Nanobody mutations at the Cas2 interface

The target is CRISPR-associated endoribonuclease Cas2 2 from Archaeoglobus fulgidus.

Target sequence: MVVIVYVIVAYDVNVERVNRVKKFLRRYLNWVQNSLFEGELSSADLEEVKMGLREIINEDEDMVVIYRFRSADAFKREVMGIEKGLGGEEVI

Starting nanobody, numbered sequentially along the chain: QVQLQESGGGLVQAGGSLRLSCTTSGFTSEILIISWFRQAPGEEREFVGAIALRRNLEDYADSVKGRFTISRDNAKNTFYLQMNSLKTEDTAVYYCAALVLRKGSGGMFPPPTYWGQGTQVTVSS

The two are predicted to dock like this:
């Protein structure tokens, strides 16, 4: 059985890598605005997205946030790279 | 100014039902996710359920699946949490929260989350 998840992917990636991230994500997801994509993926495609992003980003400088629905863990916020501050606002 | 206001909390007997409301106002940007969380005294805040508005997709914590349902009334800018078959362990302050798409060249990252003040739900045996 194929499990379909819905994701929202937002990122803050150095200008040197941002076009690569955008071009990569367009293969899987719908562009909403700069640095934000959304769409439905199989669990396998979500894993491919995570693996591909890991190959592009610099985990010491970049941040990718993935909000996902209908995974085995229910709604979840995931971070790749480093957590960047929000200036006092809480995140989900 | 962006604001979320919960209402509908109160005292209910175990097995009963209650409907919470989350009224949104002051939003000039798109809301991506409306979430419900709860917190009992001395415990960490716990995820209850959420709706992803672009796809109208719902997701719930295992502890409430089949008992709680999120719905919305776009005309009133209001989201609901229908709570059925309530248990004493559902006793908590319930919060709604909104993840917002912030537009603009200097858009905030990560997307900001706004919280309501909470409403108390007490389930007696």
């Amino acid at each position: 059985m194929v499990v379909i998840v819905y994701v929202i992917v937002a990122y803050d990636v150095n200008v040197e890598r941002v076009n690569r991230v955008k071009k990569f994500l367009r293969r899987y997801l719908n562009w909403v605005q700069n640095s934000l994509f959304e769409g439905e993926l199989s669990s396998a495609d979500l894993e491919e997205v995570k693996m591909g992003l890991r190959e592009i980003i610099n985990e010491d400088e970049d941040m990718v946030v993935i909000y996902r629905f209908r995974s085995a863990d229910a709604f979840k916020r995931e971070v790749m790279g480093i957590e960047k501050g929000l200036g006092g606002e809480e995140v989900i | 100014q962006v604001q979320l206001q919960e209402s509908g909390g109160g005292l209910v007997q175990a097995g009963g039902s209650l409907r919470l409301s989350c009224t949104t106002s002051g939003f000039t940007s798109e809301i991506l996710i409306i979430s419900w969380f709860r917190q009992a005294p001395g415990e960490e805040r716990e995820f209850v359920g959420a709706i992803a508005l672009r796809r109208n997709l719902e997701d719930y914590a295992d502890s409430v699946k089949g008992r709680f349902t999120i719905s919305r009334d776009n005309a009133k800018n209001t989201f609901y949490l229908q709570m059925n078959s309530l248990k004493t362990e559902d006793t908590a302050v319930y919060y709604c929260a909104a993840l917002v798409l912030r537009k603009g060249s200097g858009g905030m990252f990560p997307p900001p989350t706004y919280w309501g003040q909470g409403t108390q739900v007490t389930v007696s045996s």

All structures and binding outcomes here are computed predictions, untested by experiment.

Problem: Round 1 applies I51Y+P111M, in CDR2 and CDR3, to the starting nanobody. How does it fare?

Solution: It is far inferior by the score. Originally I51 grazes target F69 and P111 rests on target A10. The mutant cannot be placed reliably, so contacts cannot explain the result.

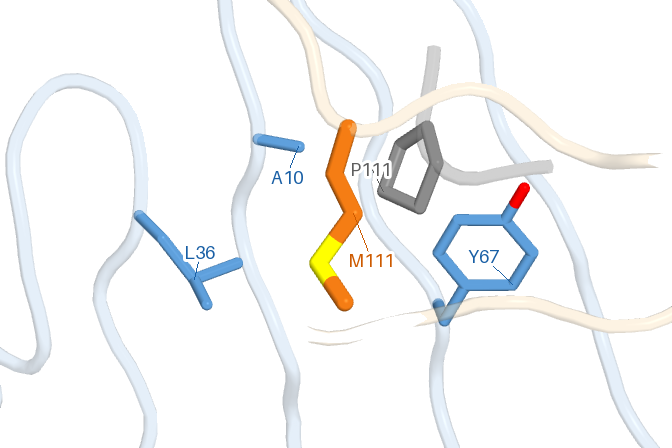
P111M near target A10, L36 and Y67, with the old side chain gray, the new one orange and target residues blue. Each close-up shows one of several predicted models, with close polar atoms joined by dashes; the text goes by what most predictions agree on, which may be fewer bonds.

Problem: What follows from A50V+T113Y, in CDR2 and CDR3?

Solution: Much weaker binding is predicted. Position 50 keeps target F69 but loses F75, while position 113 trades target V91 and I92, including a hydrogen bond, for F75. The nanobody shifts, perhaps to accommodate the added bulk.

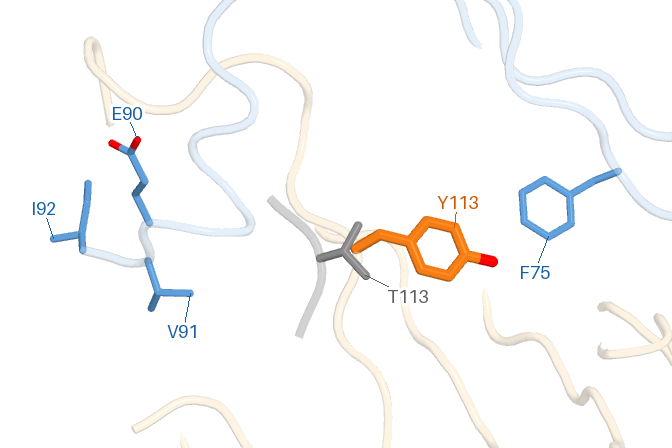
T113Y with target F75, E90, V91 and I92.

Problem: How does D59Y+P112H, also in CDR2 and CDR3, compare?

Solution: It is expected to be a far weaker binder. D59 originally hydrogen-bonds to the backbone of target R70 and F75, whereas P112 has no steady partner. That casts suspicion on D59Y, but no dependable pose emerges to check.

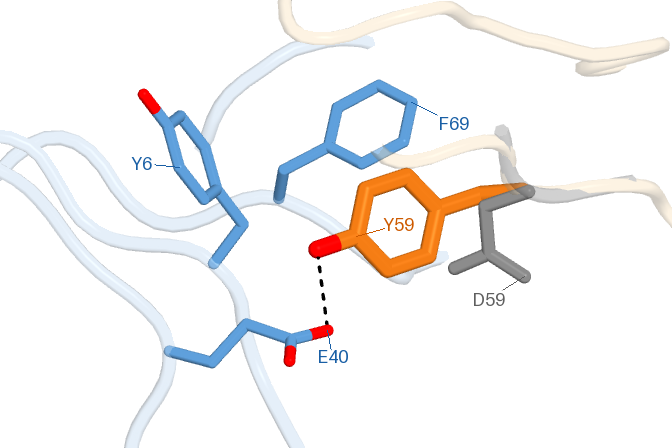
D59Y near target Y6, E40 and F69, with the old binder overlaid on the new pose.

Problem: What does I33V+R55E, in CDR1 and CDR2, do?

Solution: It is predicted to weaken binding greatly. The shorter V33 loses target I8 and Y67. Position 55 exchanges salt bridges with target E38 and E40 for likely repulsion.

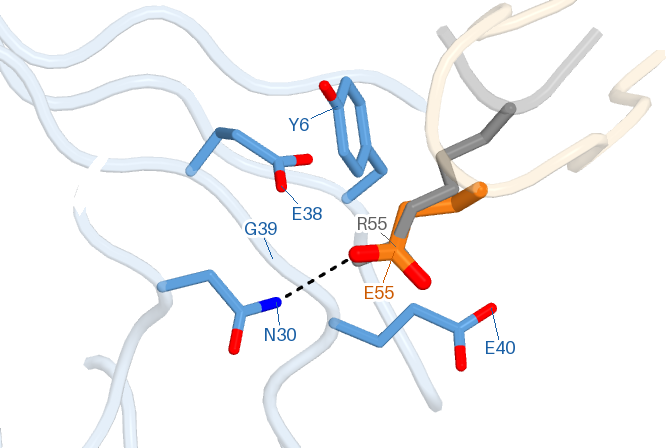
R55E with target Y6, N30, E38 and E40.

Problem: What about R55Y alone?

Solution: This is far inferior by the score. Tyrosine keeps target Y6 and hydrogen-bonds to target N30, but both salt bridges vanish and the pose moves. Arginine seems better suited to this acidic patch.

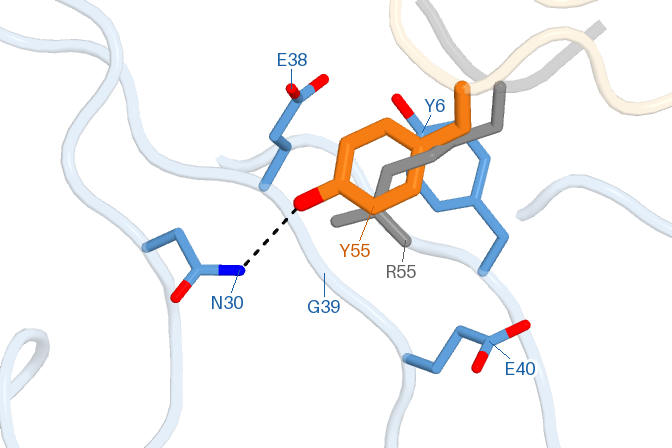
R55Y with target Y6, N30, E38 and E40.

Problem: How does R55K+P110V, in CDR2 and CDR3, fare?

Solution: A weaker binder is expected. K55 stays positive yet loses both salt bridges, suggesting charge alone is insufficient. V110 takes over target A10 and Y11 from binder F109.

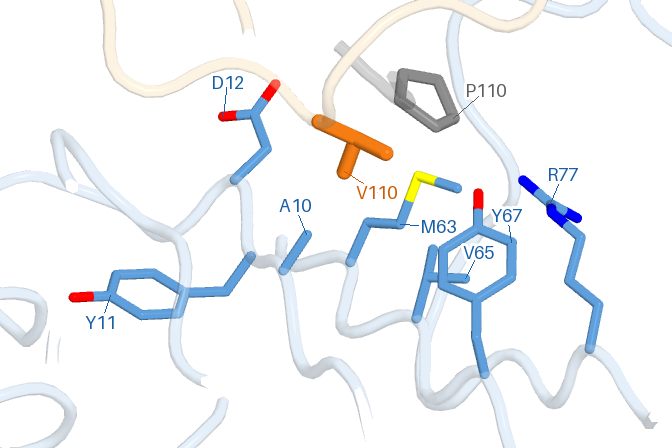
P110V with target A10, Y11, M63 and V65.

Problem: What is the effect of E58T+L99I, in CDR2 and CDR3?

Solution: The pair is predicted to strengthen binding and becomes the current lead. Position 58 keeps its backbone hydrogen bond to target R70, and position 99 keeps target Y67 but loses I92. Binder L57 gains target F69, though losses elsewhere leave the improvement without a clear explanation.

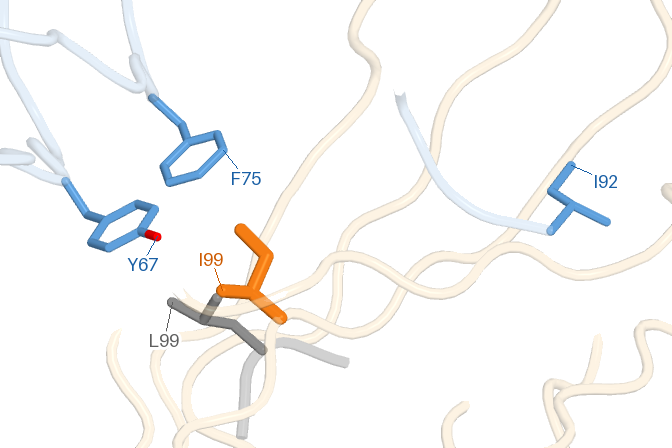
L99I with target Y67, F75 and I92.

Problem: How does adding L57N+L101I, in CDR2 and CDR3, affect the current lead?

Solution: The result is inferior by the score. I101 preserves contact with target Q33 and L36, but N57 loses target F69 and R70, retaining only Y6. A polar amide may suit this partly aromatic surface poorly.

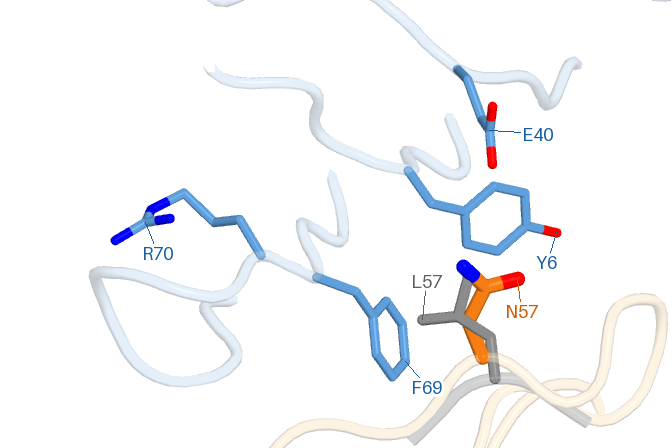
L57N with target Y6, F69 and R70.

Problem: What happens with D59W in CDR2?

Solution: Predicted binding weakens sharply. Tryptophan lies against target Y6 and F69 in a shifted pose, without the hydrogen bonds to target R70 and F75. Its large ring apparently cannot replace a small acceptor facing the backbone.

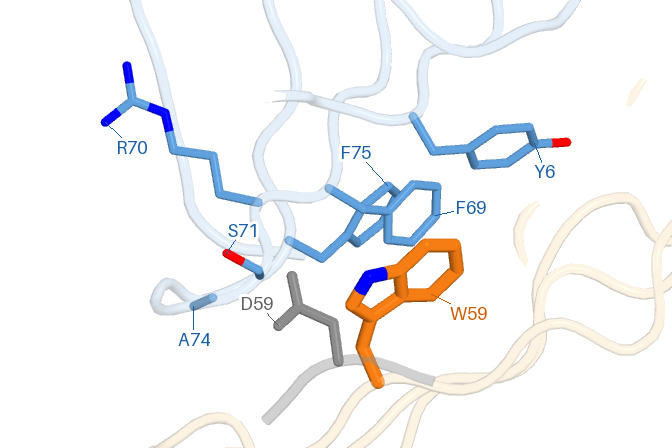
D59W with target Y6, F69, R70 and F75.

Problem: Round 10 tries M108R+F109Y in CDR3. What is the outcome?

Solution: It is expected to be a weaker binder. Position 108, previously unengaged, gains a salt bridge with target D12. However, Y109 leaves target A10, Y11, D12, M63 and V65 for L86, possibly because its hydroxyl fits that largely nonpolar patch poorly.

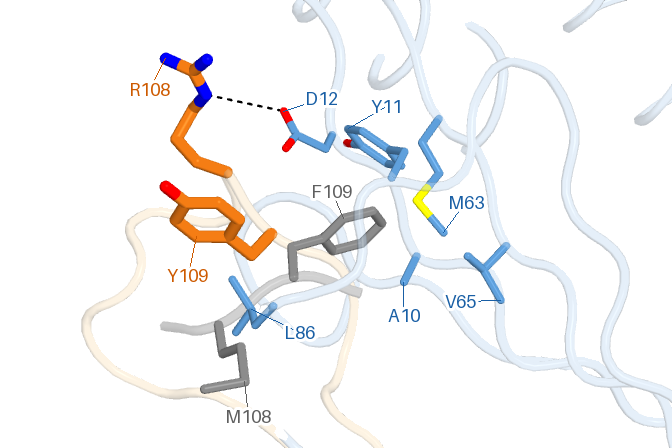
M108R+F109Y with target A10, D12, M63, V65 and L86.

Problem: How does L57I in CDR2 compare?

Solution: It is superior by the score and is carried forward. Isoleucine touches the same target Y6, F69 and R70, so the contacts do not explain the gain. Its different branching may fit more snugly.

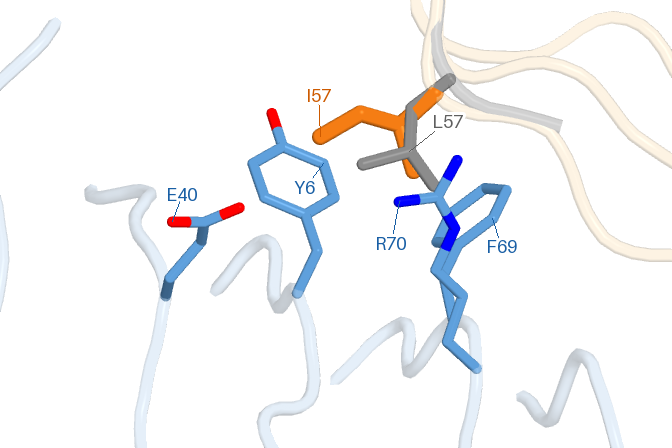
L57I with target Y6, F69 and R70.

Problem: What does L32I+G104R, in CDR1 and CDR3, change?

Solution: A slightly stronger binder is expected, and it becomes the current lead. Position 32 grazes target Y67 instead of L36, position 104 still lacks a steady partner, and binder L101 loses target Q33. None of this clearly accounts for the small gain.

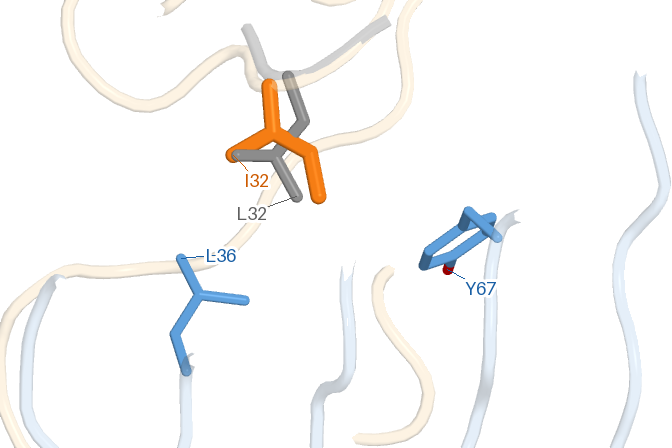
L32I with target L36 and Y67.

Problem: How does P111V in CDR3 fare?

Solution: It is predicted to weaken binding. Valine sits against target A10 and V65, which proline only brushes, but binder F109 loses target A10 and Y11. The two binder residues may compete for space.

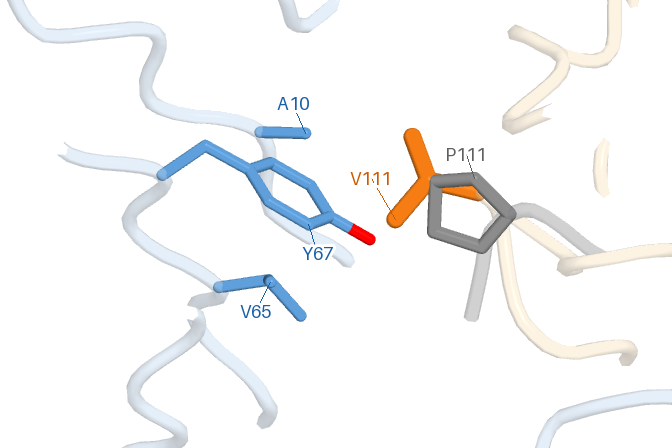
P111V with target A10, V65 and Y67.

Problem: What results from K103N+P110F in CDR3?

Solution: The design is inferior by the score. Position 103 remains peripheral, near target Q33. P110 contacts target M63 and K84, whereas F110 spreads onto target A10 and Y11, apparently displacing binder F109.

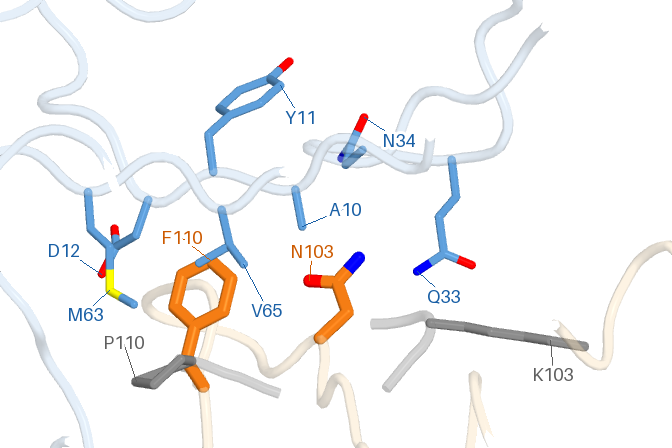
K103N+P110F with target A10, Y11, Q33, N34 and M63.

Problem: What about I99D+P110A, in the same loop?

Solution: Weaker binding is predicted. D99 adds a hydrogen bond to target Y67 and a salt bridge with target R77, but A110 loses target M63 and K84, and the nanobody moves. The polar gains seem insufficient to offset lost packing.

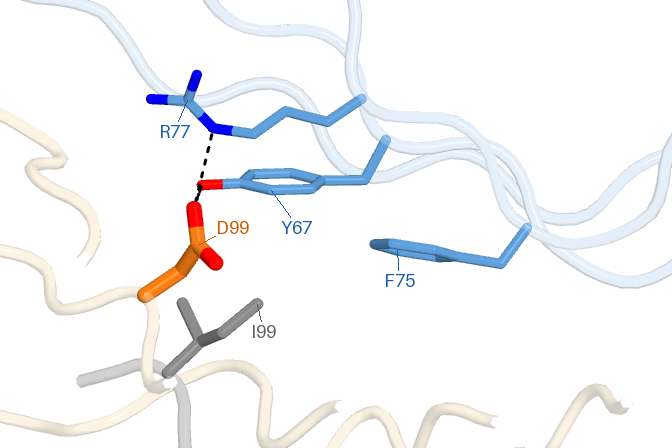
I99D with target Y67, F75 and R77.

Problem: How does I99M alone compare?

Solution: It is far inferior by the score. Methionine keeps target Y67 and adds F75, while binder A52 loses target Y6. These modest changes do not explain so large a drop.

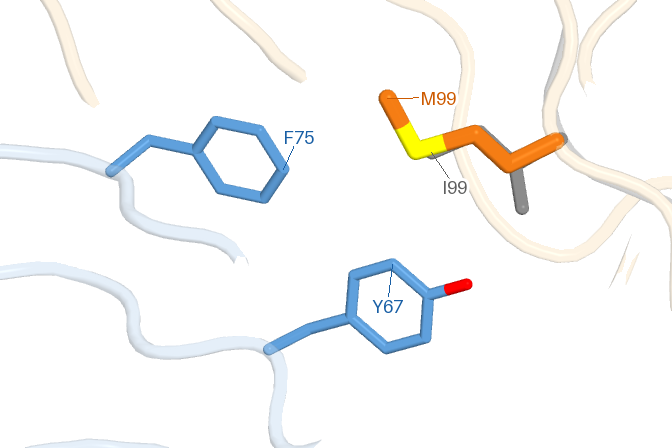
I99M with target Y67 and F75.

Problem: What does F109Y+P110R in CDR3 do?

Solution: A much weaker binder is expected. Y109 abandons the patch around target A10 and V65 for N34 and S35. R110 gains a salt bridge with target D12 and a hydrogen bond to the target G85 backbone, but lies near the like charge of target K84.

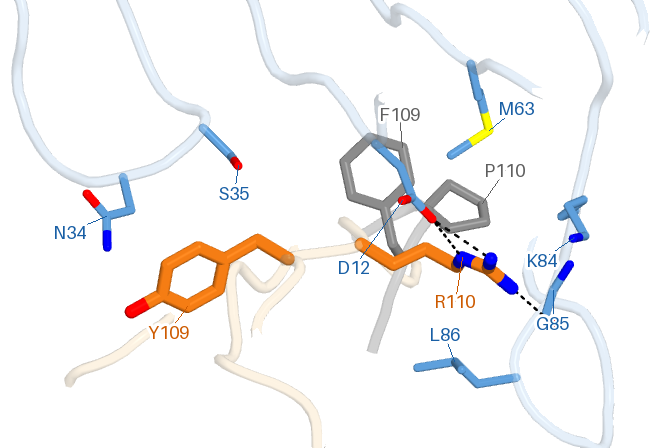
F109Y+P110R with target D12, N34, S35, K84 and G85.

The best design overall carries L32I+L57I+E58T+L99I+G104R. It is far superior to the start by the score, and its interface is confidently predicted.

Final sequence: QVQLQESGGGLVQAGGSLRLSCTTSGFTSEIIIISWFRQAPGEEREFVGAIALRRNITDYADSVKGRFTISRDNAKNTFYLQMNSLKTEDTAVYYCAAIVLRKRSGGMFPPPTYWGQGTQVTVSS

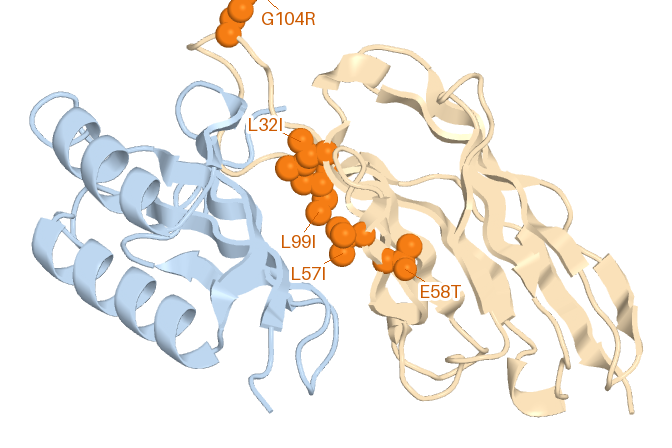
The final complex, with the target pale blue, the binder pale orange and side chains that differ from the start as orange spheres.

The predictions favor nonpolar packing across the target's strands. Binder I33 covers target I8, Y67, F69 and F75, supported by binder F47, A50 and A52. Isoleucine is preferred to leucine at binder position 57, against target Y6, F69 and R70, and to methionine at position 99, against target Y67. Binder F109 covers target A10, Y11, D12, M63 and V65, and the prolines at 110 and 111 probably help hold it there.

Among polar residues, the predictions favor binder D59 for its hydrogen bonds to the target backbone, and arginine near target E38 and E40. In the final model, binder R54 supplies the salt bridge to target E38 while binder R55 rests on target Y6.

Single mutations argue against tyrosine at binder position 55, tryptophan at 59, methionine at 99 and valine at 111. Paired mutations suggest, less directly, avoiding glutamate or lysine at 55, asparagine at 57, tyrosine at 109 and replacements for P110. Overall, the predictions favor subtle changes of shape that preserve the existing anchors over new contacts that displace them.